# Minibinder variants against very short patch repair endonuclease

Target, very short patch repair endonuclease: MPARLGPPPEPSSAAVSRSMKGNKARNTKPELELRRLLREAGYPGYRLHWKKAPGHPDIAYPGRRVAIFVNGCYWHRCPHCRPPSPKANSQFWERKFELNQERDARKQRELEEAEWTVLVVWECELREEPNRVLAVILGVLGRKR

Starting binder: EEKADPKAVLEDFLNMLRESSVGGPYTEFMLDYLKDQGITPQEAIDYLEEMKEKLLPEKFREIIALLQ

Computed backbone of the complex, before any changes:
Amino acid sequence: MPARLGPPPEPSSAAVSRSMKGNKARNTKPELELRRLLREAGYPGYRLHWKKAPGHPDIAYPGRRVAIFVNGCYWHRCPHCRPPSPKANSQFWERKFELNQERDARKQRELEEAEWTVLVVWECELREEPNRVLAVILGVLGRKR
Amino acid sequence: EEKADPKAVLEDFLNMLRESSVGGPYTEFMLDYLKDQGITPQEAIDYLEEMKEKLLPEKFREIIALLQ
């Protein structure tokens, strides 16, 4: 059974508080790399974290209704590379990852209900096989006009 | 609730750093988690200095800067 640590703690120090305020879940290294590849491939017209689409996808092509999420493997629990889980407080972490996955699934469902095509790019796939990742994306973008 | 073993928490933190970008979306959460578990920034720094060969040098420098 999951251990209960209670609600998420409030920041407990000035250094942690400042770090939390200054760090956003945007412009990650894999996001920047994929954006470069898309521009170089002739598709520079994306929108970033576009608020008019459900789920605010990391990269969006609104005219084509294509939404791209660039997921970190550890925190989003990549099914391909299957990253390890923390050993301390394991039930707390299991619940944390479940909530993340539920949020991811909800975003995808909402986009699909709004007739968007959703592509999920894992950082391990982009790191190991960037040309294959790009080819899949370009195939989708080319079919959607 | 009884707090987890500090060494196990630090080992998990090292693994999280190896598997995550520093300055990415979860850096703040990792640092807050250490604080909630009673790990001071200096204790984390000391551990990472011991384990620095297990991190890319750039990542080590980045996380040390955030802990200071």
């Amino acid at each position: 059974m999951p251990a209960r640590l209670g609600p998420p703690p409030e920041p407990s120090s000035a250094a942690v508080s400042r770090s939390m305020k200054g760090n956003k879940a945007r412009n990650t290294k894999p996001e920047l790399e994929l954006r470069r590849l898309l521009r170089e491939a002739g598709y520079p017209g994306y929108r970033l974290h576009w608020k008019k689409a459900p789920g605010h996808p990391d990269i969006a092509y609104p005219g084509r209704r294509v939404a791209i999420f660039v997921n970190g493997c550890y925190w989003h629990r990549c099914p391909h590379c299957r990253p390890p889980s923390p050993k301390a407080n394991s039930q707390f972490w299991e619940r944390k990852f479940e909530l993340n996955q539920e949020r991811d699934a909800r975003k995808q469902r909402e986009l699909e209900e709004a007739e968007w095509t959703v592509l999920v790019v894992w950082e391990c796939e982009l790191r190991e096989e960037p040309n294959r990742v790009l080819a899949v994306i370009l195939g989708v973008l080319g079919r959607k006009r | 609730e009884e707090k987890a073993d500090p060494k196990a928490v630090l080992e998990d933190f090292l693994n999280m750093l190896r598997e995550s970008s520093v300055g990415g979306p979860y850096t703040e959460f990792m640092l807050d988690y250490l604080k909630d578990q009673g790990i001071t920034p200096q204790e984390a720094i000391d551990y990472l200095e011991e384990m620095k060969e297990k991190l890319l040098p750039e990542k080590f420098r980045e996380i040390i800067a955030l802990l200071q």

Every structure and outcome here reflects a prediction model's view of the interface, not a lab measurement.

## Trial 1: Ser21Asn and Leu31Glu

Ser21Asn and Leu31Glu together ranked far lower than the starting design, which remained the current lead. Neither Ser21, in a binder loop, nor Leu31, on helix 2, had a steady target contact, yet the variant could not be placed reliably. A charge in place of leucine may have disturbed the binder's own packing, but the mutations were not tested separately.

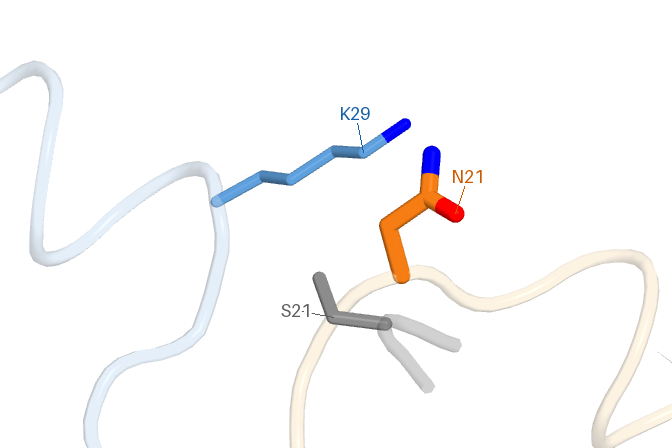
Ser21Asn is shown near target Lys29, with the old side chain in gray, the new one in orange and the target in blue. Here and below, any dashes link polar atoms that lie close in one sampled model; the discussion ignores those that don't recur across predictions.

## Trial 2: Pro25Tyr

With Pro25Tyr, computed binding went down sharply, and the mutation was dropped. This proline, in the loop just before helix 2, had rested against target Ala25 and Thr28, whereas the tyrosine variant had no convincing binding mode. Proline is compact and restricts the backbone, so the cost may have come from added bulk, a looser loop or both.

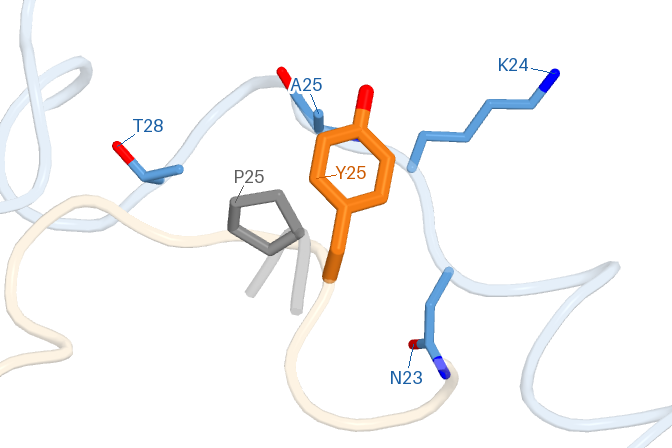
Pro25Tyr is overlaid on the earlier pose beside target Asn23, Lys24, Ala25 and Thr28.

## Trial 3: Gln37Ser

Gln37Ser was computed to be unfavorable, so glutamine stayed. From helix 2 it had hydrogen-bonded to target Asn89. Serine only grazed that residue, and the binder shifted. Serine can form hydrogen bonds too, but it was probably too short to make this one.

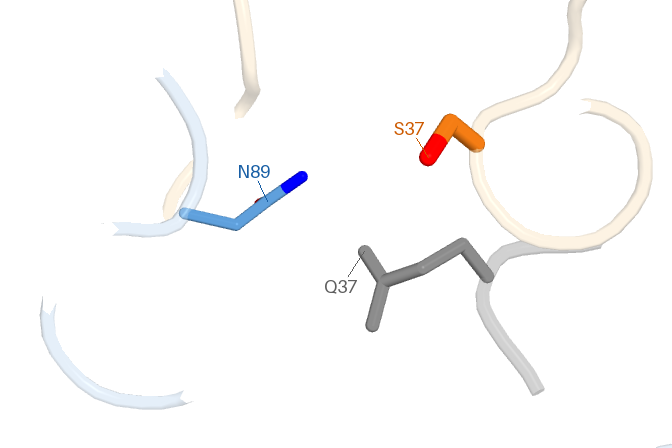
Gln37Ser appears with target Asn89.

## Trial 4: Glu1Tyr

The modelled interface improved with Glu1Tyr, and this variant became the current lead. The glutamate at the binder's N-terminus had no lasting partner, while tyrosine lay against target Asn89 and Phe92. Binder Glu2 gained a backbone hydrogen bond to target Asn89, and binder Met30 reached target Trp93, although binder Gln37 lost its bond to Asn89. The ring plausibly helped settle a loose chain end onto the target.

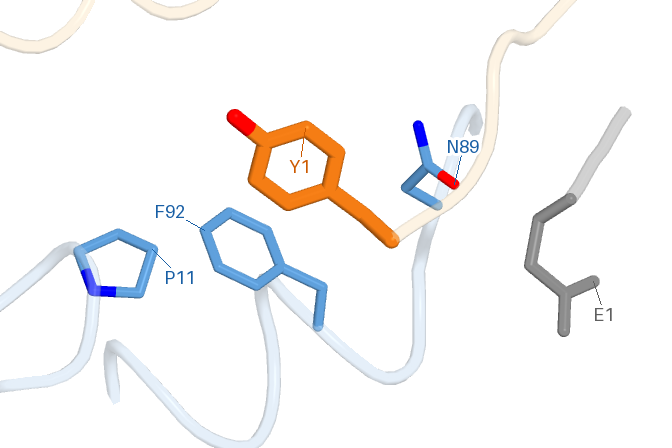
Glu1Tyr is drawn with target Pro11, Asn89 and Phe92, the old binder superimposed on the new pose.

## Trial 5: Glu19Asp

Glu19Asp was expected to reduce affinity greatly and was not kept. In the current lead, this helix 1 glutamate lay along target Tyr74 and Pro84. Aspartate retained only Tyr74, the binder moved, and its Pro25 left target Ala25. Since the charge was unchanged, the result suggested that reach mattered here, though aspartate's weaker preference for helices may also have contributed.

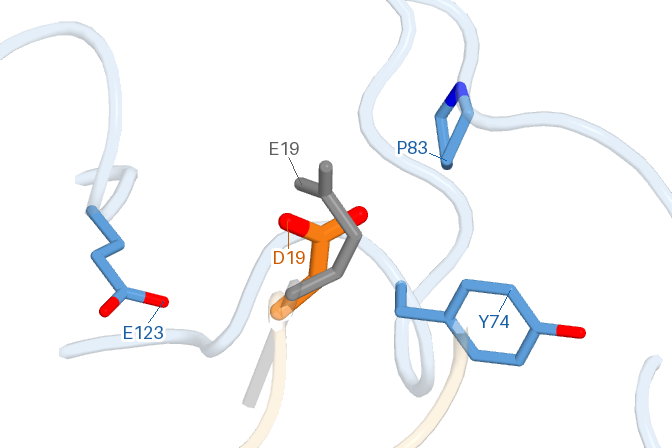
Glu19Asp is shown with target Tyr74, Pro83 and Glu123, the old binder fitted onto the new pose.

## Trial 6: Asn15Tyr

Asn15Tyr ranked lower than the current lead and was set aside. On helix 1, asparagine had touched target Pro84, and tyrosine added target Tyr74 as the binder repositioned. Binder Ser20 and Gln37 gained hydrogen bonds to target Trp75 and Asn89, respectively, but binder Glu2, Glu19 and Met30 lost their contacts with target Asn89, Pro84 and Trp93. The extra local packing apparently did not pay for the wider rearrangement.

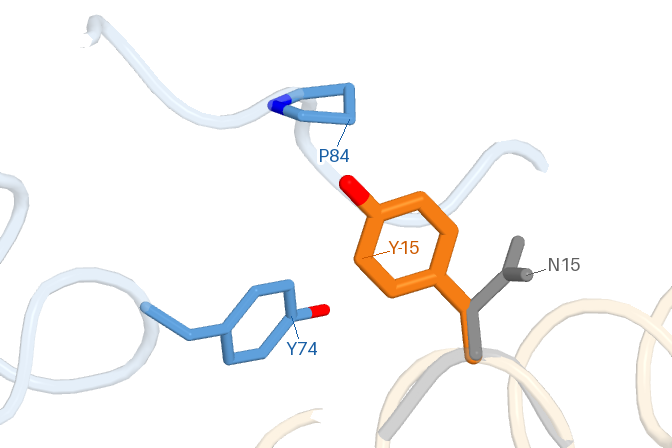
Asn15Tyr appears beside target Tyr74 and Pro84, with the old binder aligned to the new pose.

## Trial 7: Asp12Trp

Asp12Trp made the modelled interface deteriorate severely, leaving the current lead in place. The helix 1 aspartate had nestled against target Pro86 and hydrogen-bonded to the backbone of target Lys87 and Ala88. With tryptophan, no dependable complex emerged. A carboxylate is well suited to accepting bonds from backbone NH groups, a job the bulky indole presumably could not take over.

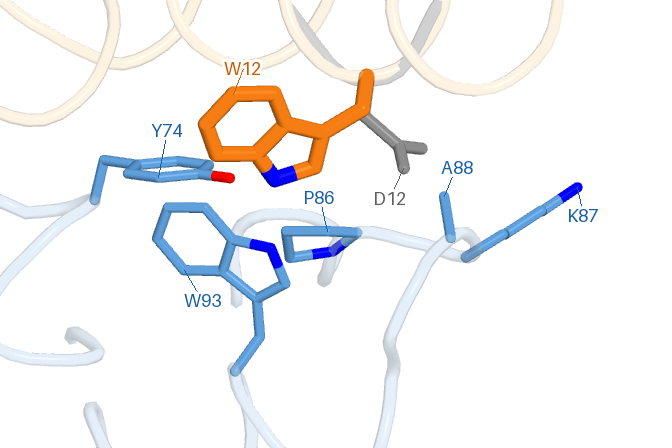
Asp12Trp is overlaid on the earlier pose among target Tyr74, Pro86, Lys87, Ala88 and Trp93.

## Trial 8: Asp12Ser

For Asp12Ser, computed binding went far down, and aspartate was retained. The fit against the target loop from Pro86 to Ala88 gave way to an uncertain placement of the binder. Because a small polar residue also fared badly, crowding alone seemed an inadequate explanation for this position. The loop more likely favored aspartate's particular geometry and charge.

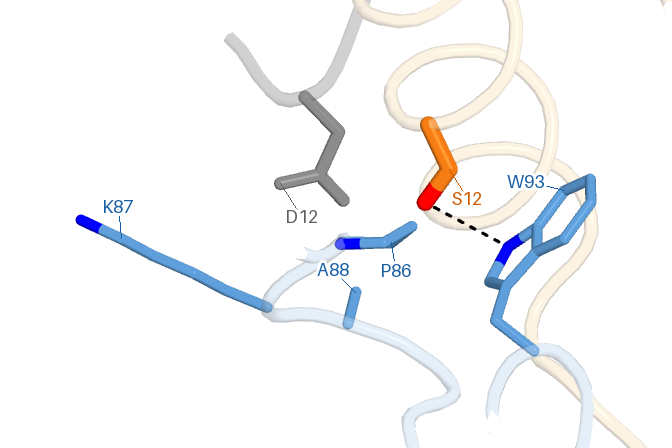
Asp12Ser is drawn with target Pro86, Lys87, Ala88 and Trp93.

## Trial 9: Glu19Tyr

Glu19Tyr was expected to enhance affinity and joined Glu1Tyr in the current lead. Where glutamate had touched target Tyr74 and Pro84, tyrosine also covered Cys81 and Pro83, and its main chain hydrogen-bonded to that of Tyr74. Aromatic rings pack well against prolines and other aromatics, which probably made tyrosine the better match for this largely nonpolar patch.

The binder also adjusted its position. Its Ala4 met target Ala88, its Ser20 bonded to the target Tyr74 backbone, and its Ser21 met target Pro30, so some of the gain may have arisen beyond the ring itself.

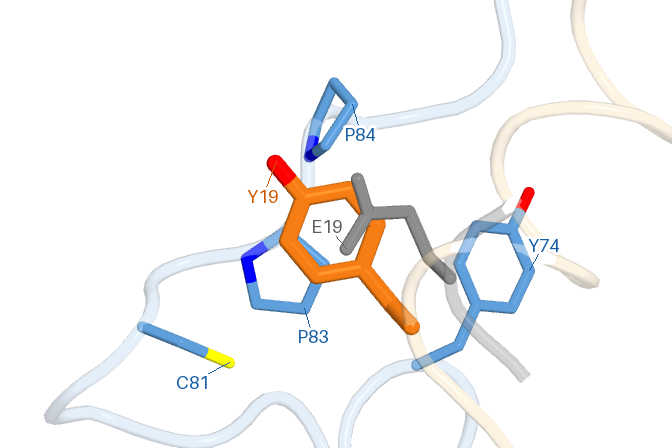
Glu19Tyr is shown among target Tyr74, Cys81, Pro83 and Pro84.

## Trial 10: Gly24Leu

Gly24Leu was computed to be unfavorable and was discarded. Neither residue at this loop position made a steady target contact, but nearby binder Ser20 lost its bond to the target Tyr74 backbone, and binder Ser21 left target Pro30. Glycine allows backbone angles that leucine resists, so it may have helped the loop present those serines.

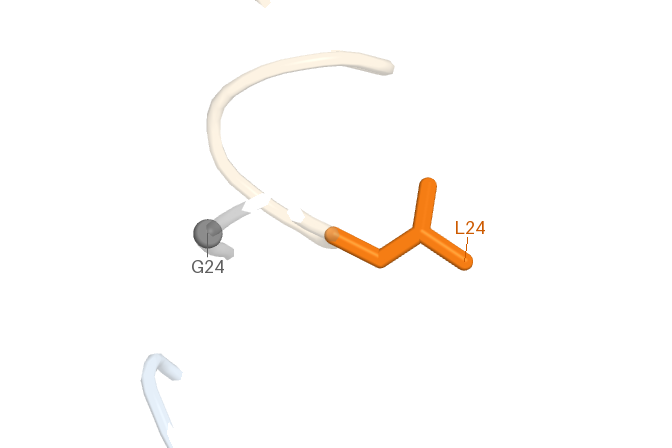
Gly24Leu appears with the old binder placed on the new pose and no target residue near enough to draw.

## Trial 11: Tyr26Met

The Tyr26Met variant ranked lower, so tyrosine remained. From helix 2, it had packed against target Trp75 and hydrogen-bonded to target Asn100. Methionine touched target Tyr74, Trp75 and Trp93 but lacked that bond. The binder shifted, and its Ala4, Met16 and Ser20 lost contacts with target Ala88, Trp75 and Tyr74, respectively. A rigid ring with a polar tip may have positioned the helix better than a flexible chain could.

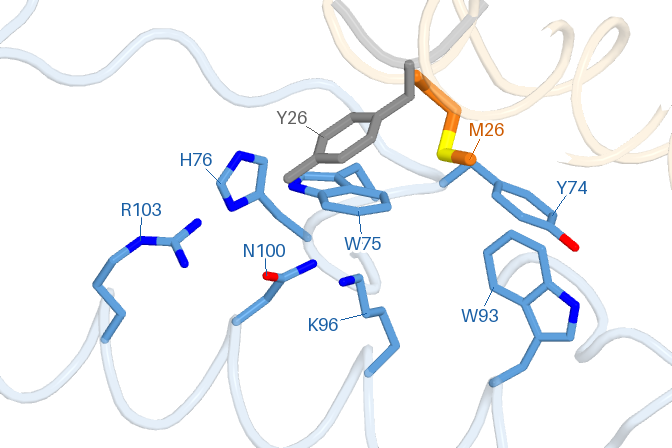
Tyr26Met is drawn with target residues including Tyr74, Trp75, Trp93 and Asn100.

## Trial 12: Glu58Asp

Glu58Asp left computed binding essentially unchanged and was not adopted. Either acid at this helix 4 position formed a salt bridge with target Lys29, suggesting that the pairing tolerated a shorter side chain. Binder Tyr26 gained a hydrogen bond to target Arg103, without evident benefit.

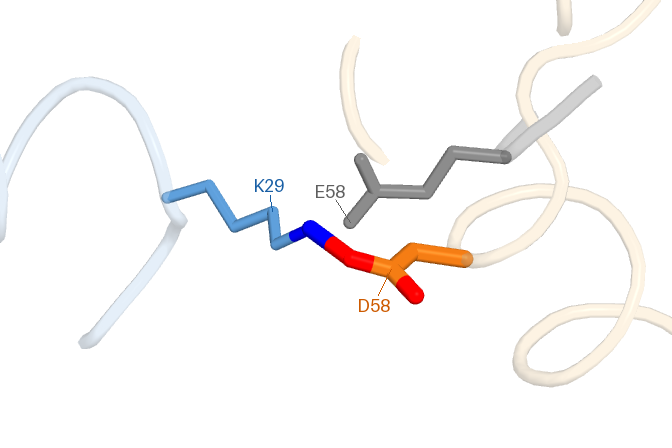
Glu58Asp is shown next to target Lys29.

## Trial 13: Met16Phe

With Met16Phe, the design ranked about level with the current lead, which kept its methionine. Both side chains packed from helix 1 against target Tyr74 and Trp75, so the site appeared to accept either large hydrophobic residue. Binder Ser20 and Ser21 lost their contacts with target Tyr74 and Pro30, with no clear net cost.

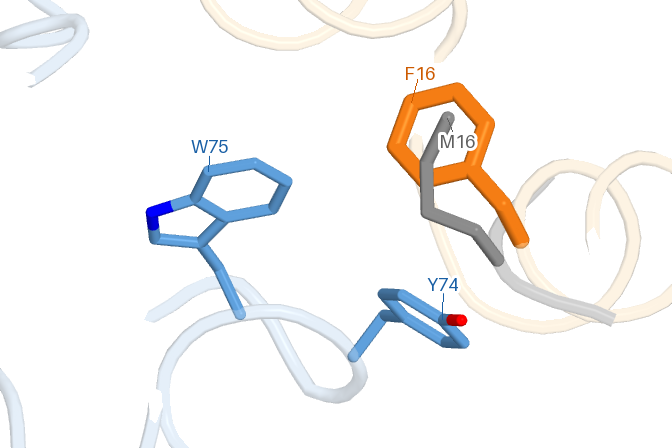
Met16Phe appears alongside target Tyr74 and Trp75.

## Trial 14: Tyr1Gln and Glu62Asp

Computed binding went up with Tyr1Gln and Glu62Asp, and both were carried into the current lead. At the binder's N-terminus, glutamine gave up tyrosine's packing with target Asn89 and Phe92 and only brushed target Arg4. On helix 4, Asp62 preserved the glutamate's salt bridge to target Lys29.

Elsewhere, binder Met16 replaced Met30 against target Trp93, and binder Gln37 recovered its hydrogen bond to target Asn89 as binder Glu2 lost its own. These exchanges did not clearly explain the gain, and neither mutation could be credited alone.

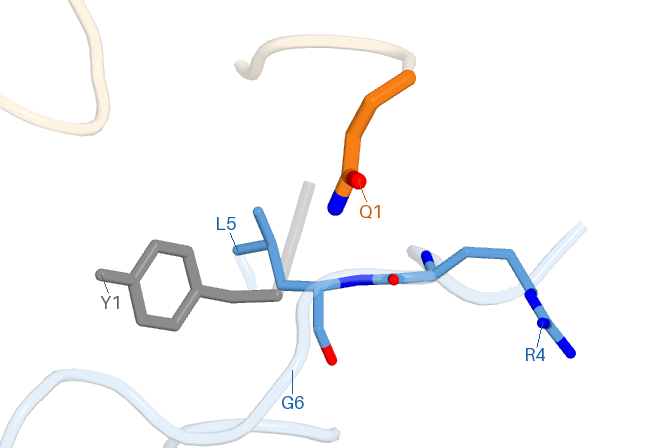
Tyr1Gln is shown near target Arg4, Leu5 and Gly6, the old binder superimposed on the new pose.

## Trial 15: Glu11Tyr and Asp62Ala

The combination of Glu11Tyr and Asp62Ala was computed to be highly unfavorable and was rejected. On helix 1, Glu11 had only skimmed target Lys87, and tyrosine found no steady partner. Alanine removed position 62's salt bridge to target Lys29. The binder shifted, losing hydrogen bonds from its Tyr19 and Ser20 to the target backbone at Cys73 and Tyr74, although Ser20 gained one to target Trp75. Loss of the charge pair was a plausible cause, but an effect of the tyrosine could not be excluded.

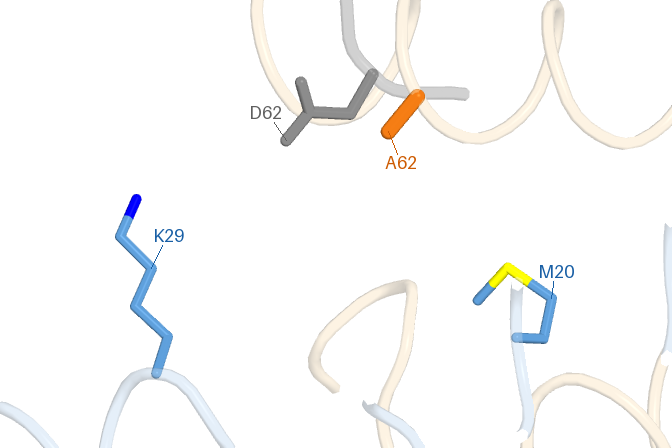
Asp62Ala is drawn with target Met20 and Lys29.

## Trial 16: Tyr19Asn and Asp32Leu

Tyr19Asn with Asp32Leu ranked far below the current lead, and neither was kept. Asparagine still touched target Tyr74 and Pro84, but lost the packing with Cys81 and Pro83 and the main-chain bonds to Cys73 and Tyr74. As the binder moved, its Asn15 left target Pro84 and its Met16 traded target Trp75 for Pro86. Position 32, on helix 2, had no steady target contact either way. That made the missing ring the likelier cause, though the trial did not isolate it.

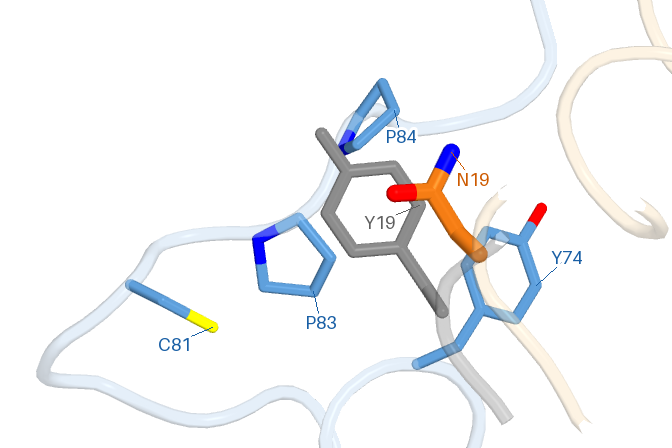
Tyr19Asn appears among target Tyr74, Cys81, Pro83 and Pro84.

## Trial 17: Asp12Gln and Met16Ile

Under Asp12Gln and Met16Ile, both on helix 1, the modelled interface deteriorated greatly, and the current lead stood. Glutamine bonded to target Tyr74 and lay against Pro86 and Trp93, but lacked aspartate's bonds to the backbone of Lys87 and Ala88. Isoleucine kept target Tyr74 and Trp75 while losing Trp93. The binder shifted, and its Met30 left target Trp75. The result fitted the earlier preference for Asp12, although isoleucine's branched shape may have added to the cost.

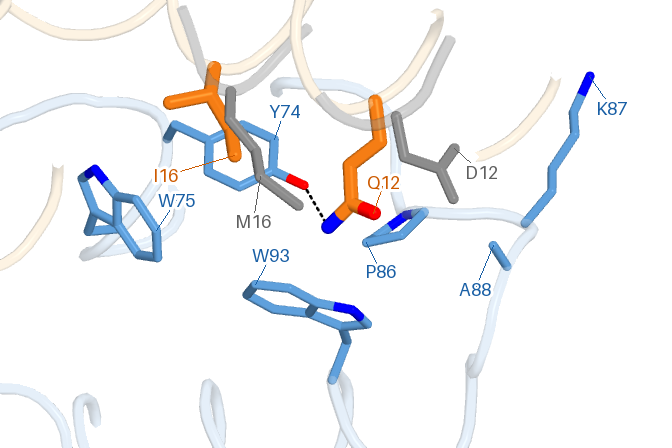
Asp12Gln and Met16Ile are shown with target Tyr74, Trp75, Pro86, Lys87, Ala88 and Trp93.

## Trial 18: Phe29Asn

Phe29Asn was expected to reduce affinity and was not retained. The helix 2 phenylalanine had sat among target Pro9, Trp75, Phe92, Trp93 and Lys96. Asparagine made only glancing contact with Pro9, and binder Tyr33 lost its hydrogen bond to target Trp93. A small polar amide probably left this aromatic-rich site underfilled.

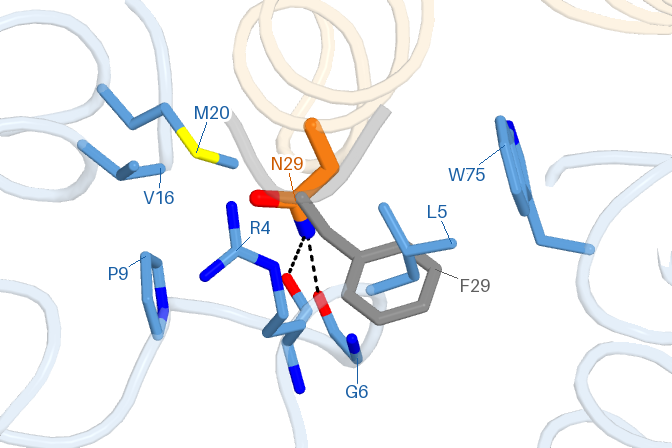
Phe29Asn is drawn with target residues including Pro9, Val16, Met20 and Trp75.

## The design with Glu1Gln, Glu19Tyr and Glu62Asp

The best design overall came from trial 14. It carried Glu1Gln (by way of tyrosine), Glu19Tyr and Glu62Asp, ranked far higher than the start, and had a confidently predicted interface.

Final binder: QEKADPKAVLEDFLNMLRYSSVGGPYTEFMLDYLKDQGITPQEAIDYLEEMKEKLLPEKFRDIIALLQ

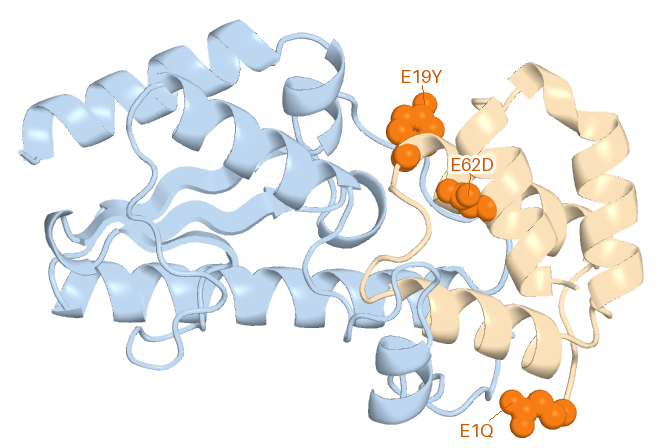
The whole final complex is shown with the target in pale blue, the binder in pale orange, and the Glu1Gln, Glu19Tyr and Glu62Asp side chains as orange spheres.

## What this target wants from a binder

On binder helix 1, the predictions favored aspartate at 12 to meet the target backbone at Lys87 and Ala88, and tyrosine at 19 to cover target Tyr74, Cys81, Pro83 and Pro84. Between them, position 16 accepted methionine or phenylalanine against target Tyr74 and Trp75.

On helix 2, they favored Tyr26 for packing against target Trp75 while bonding to Asn100, a large hydrophobic ring at 29 for the site around target Trp75, Phe92 and Trp93, and glutamine's reach at 37 toward target Asn89. Binder Met30 and Tyr33 also lined this surface but were never varied. The preceding binder loop fared best with Gly24 and Pro25. An acid on helix 4 facing target Lys29 appeared useful, although the evidence for binder Asp62, like that for Gln1, came only from paired mutations.

The predictions disfavored replacing binder Asp12, shortening the side chains at 19, 29 or 37, exchanging Tyr26 for methionine, and adding bulk at 15, 24 or 25. They also argued against judging a mutation by its own new contacts, since a side chain could touch more of the target while the design as a whole ranked lower.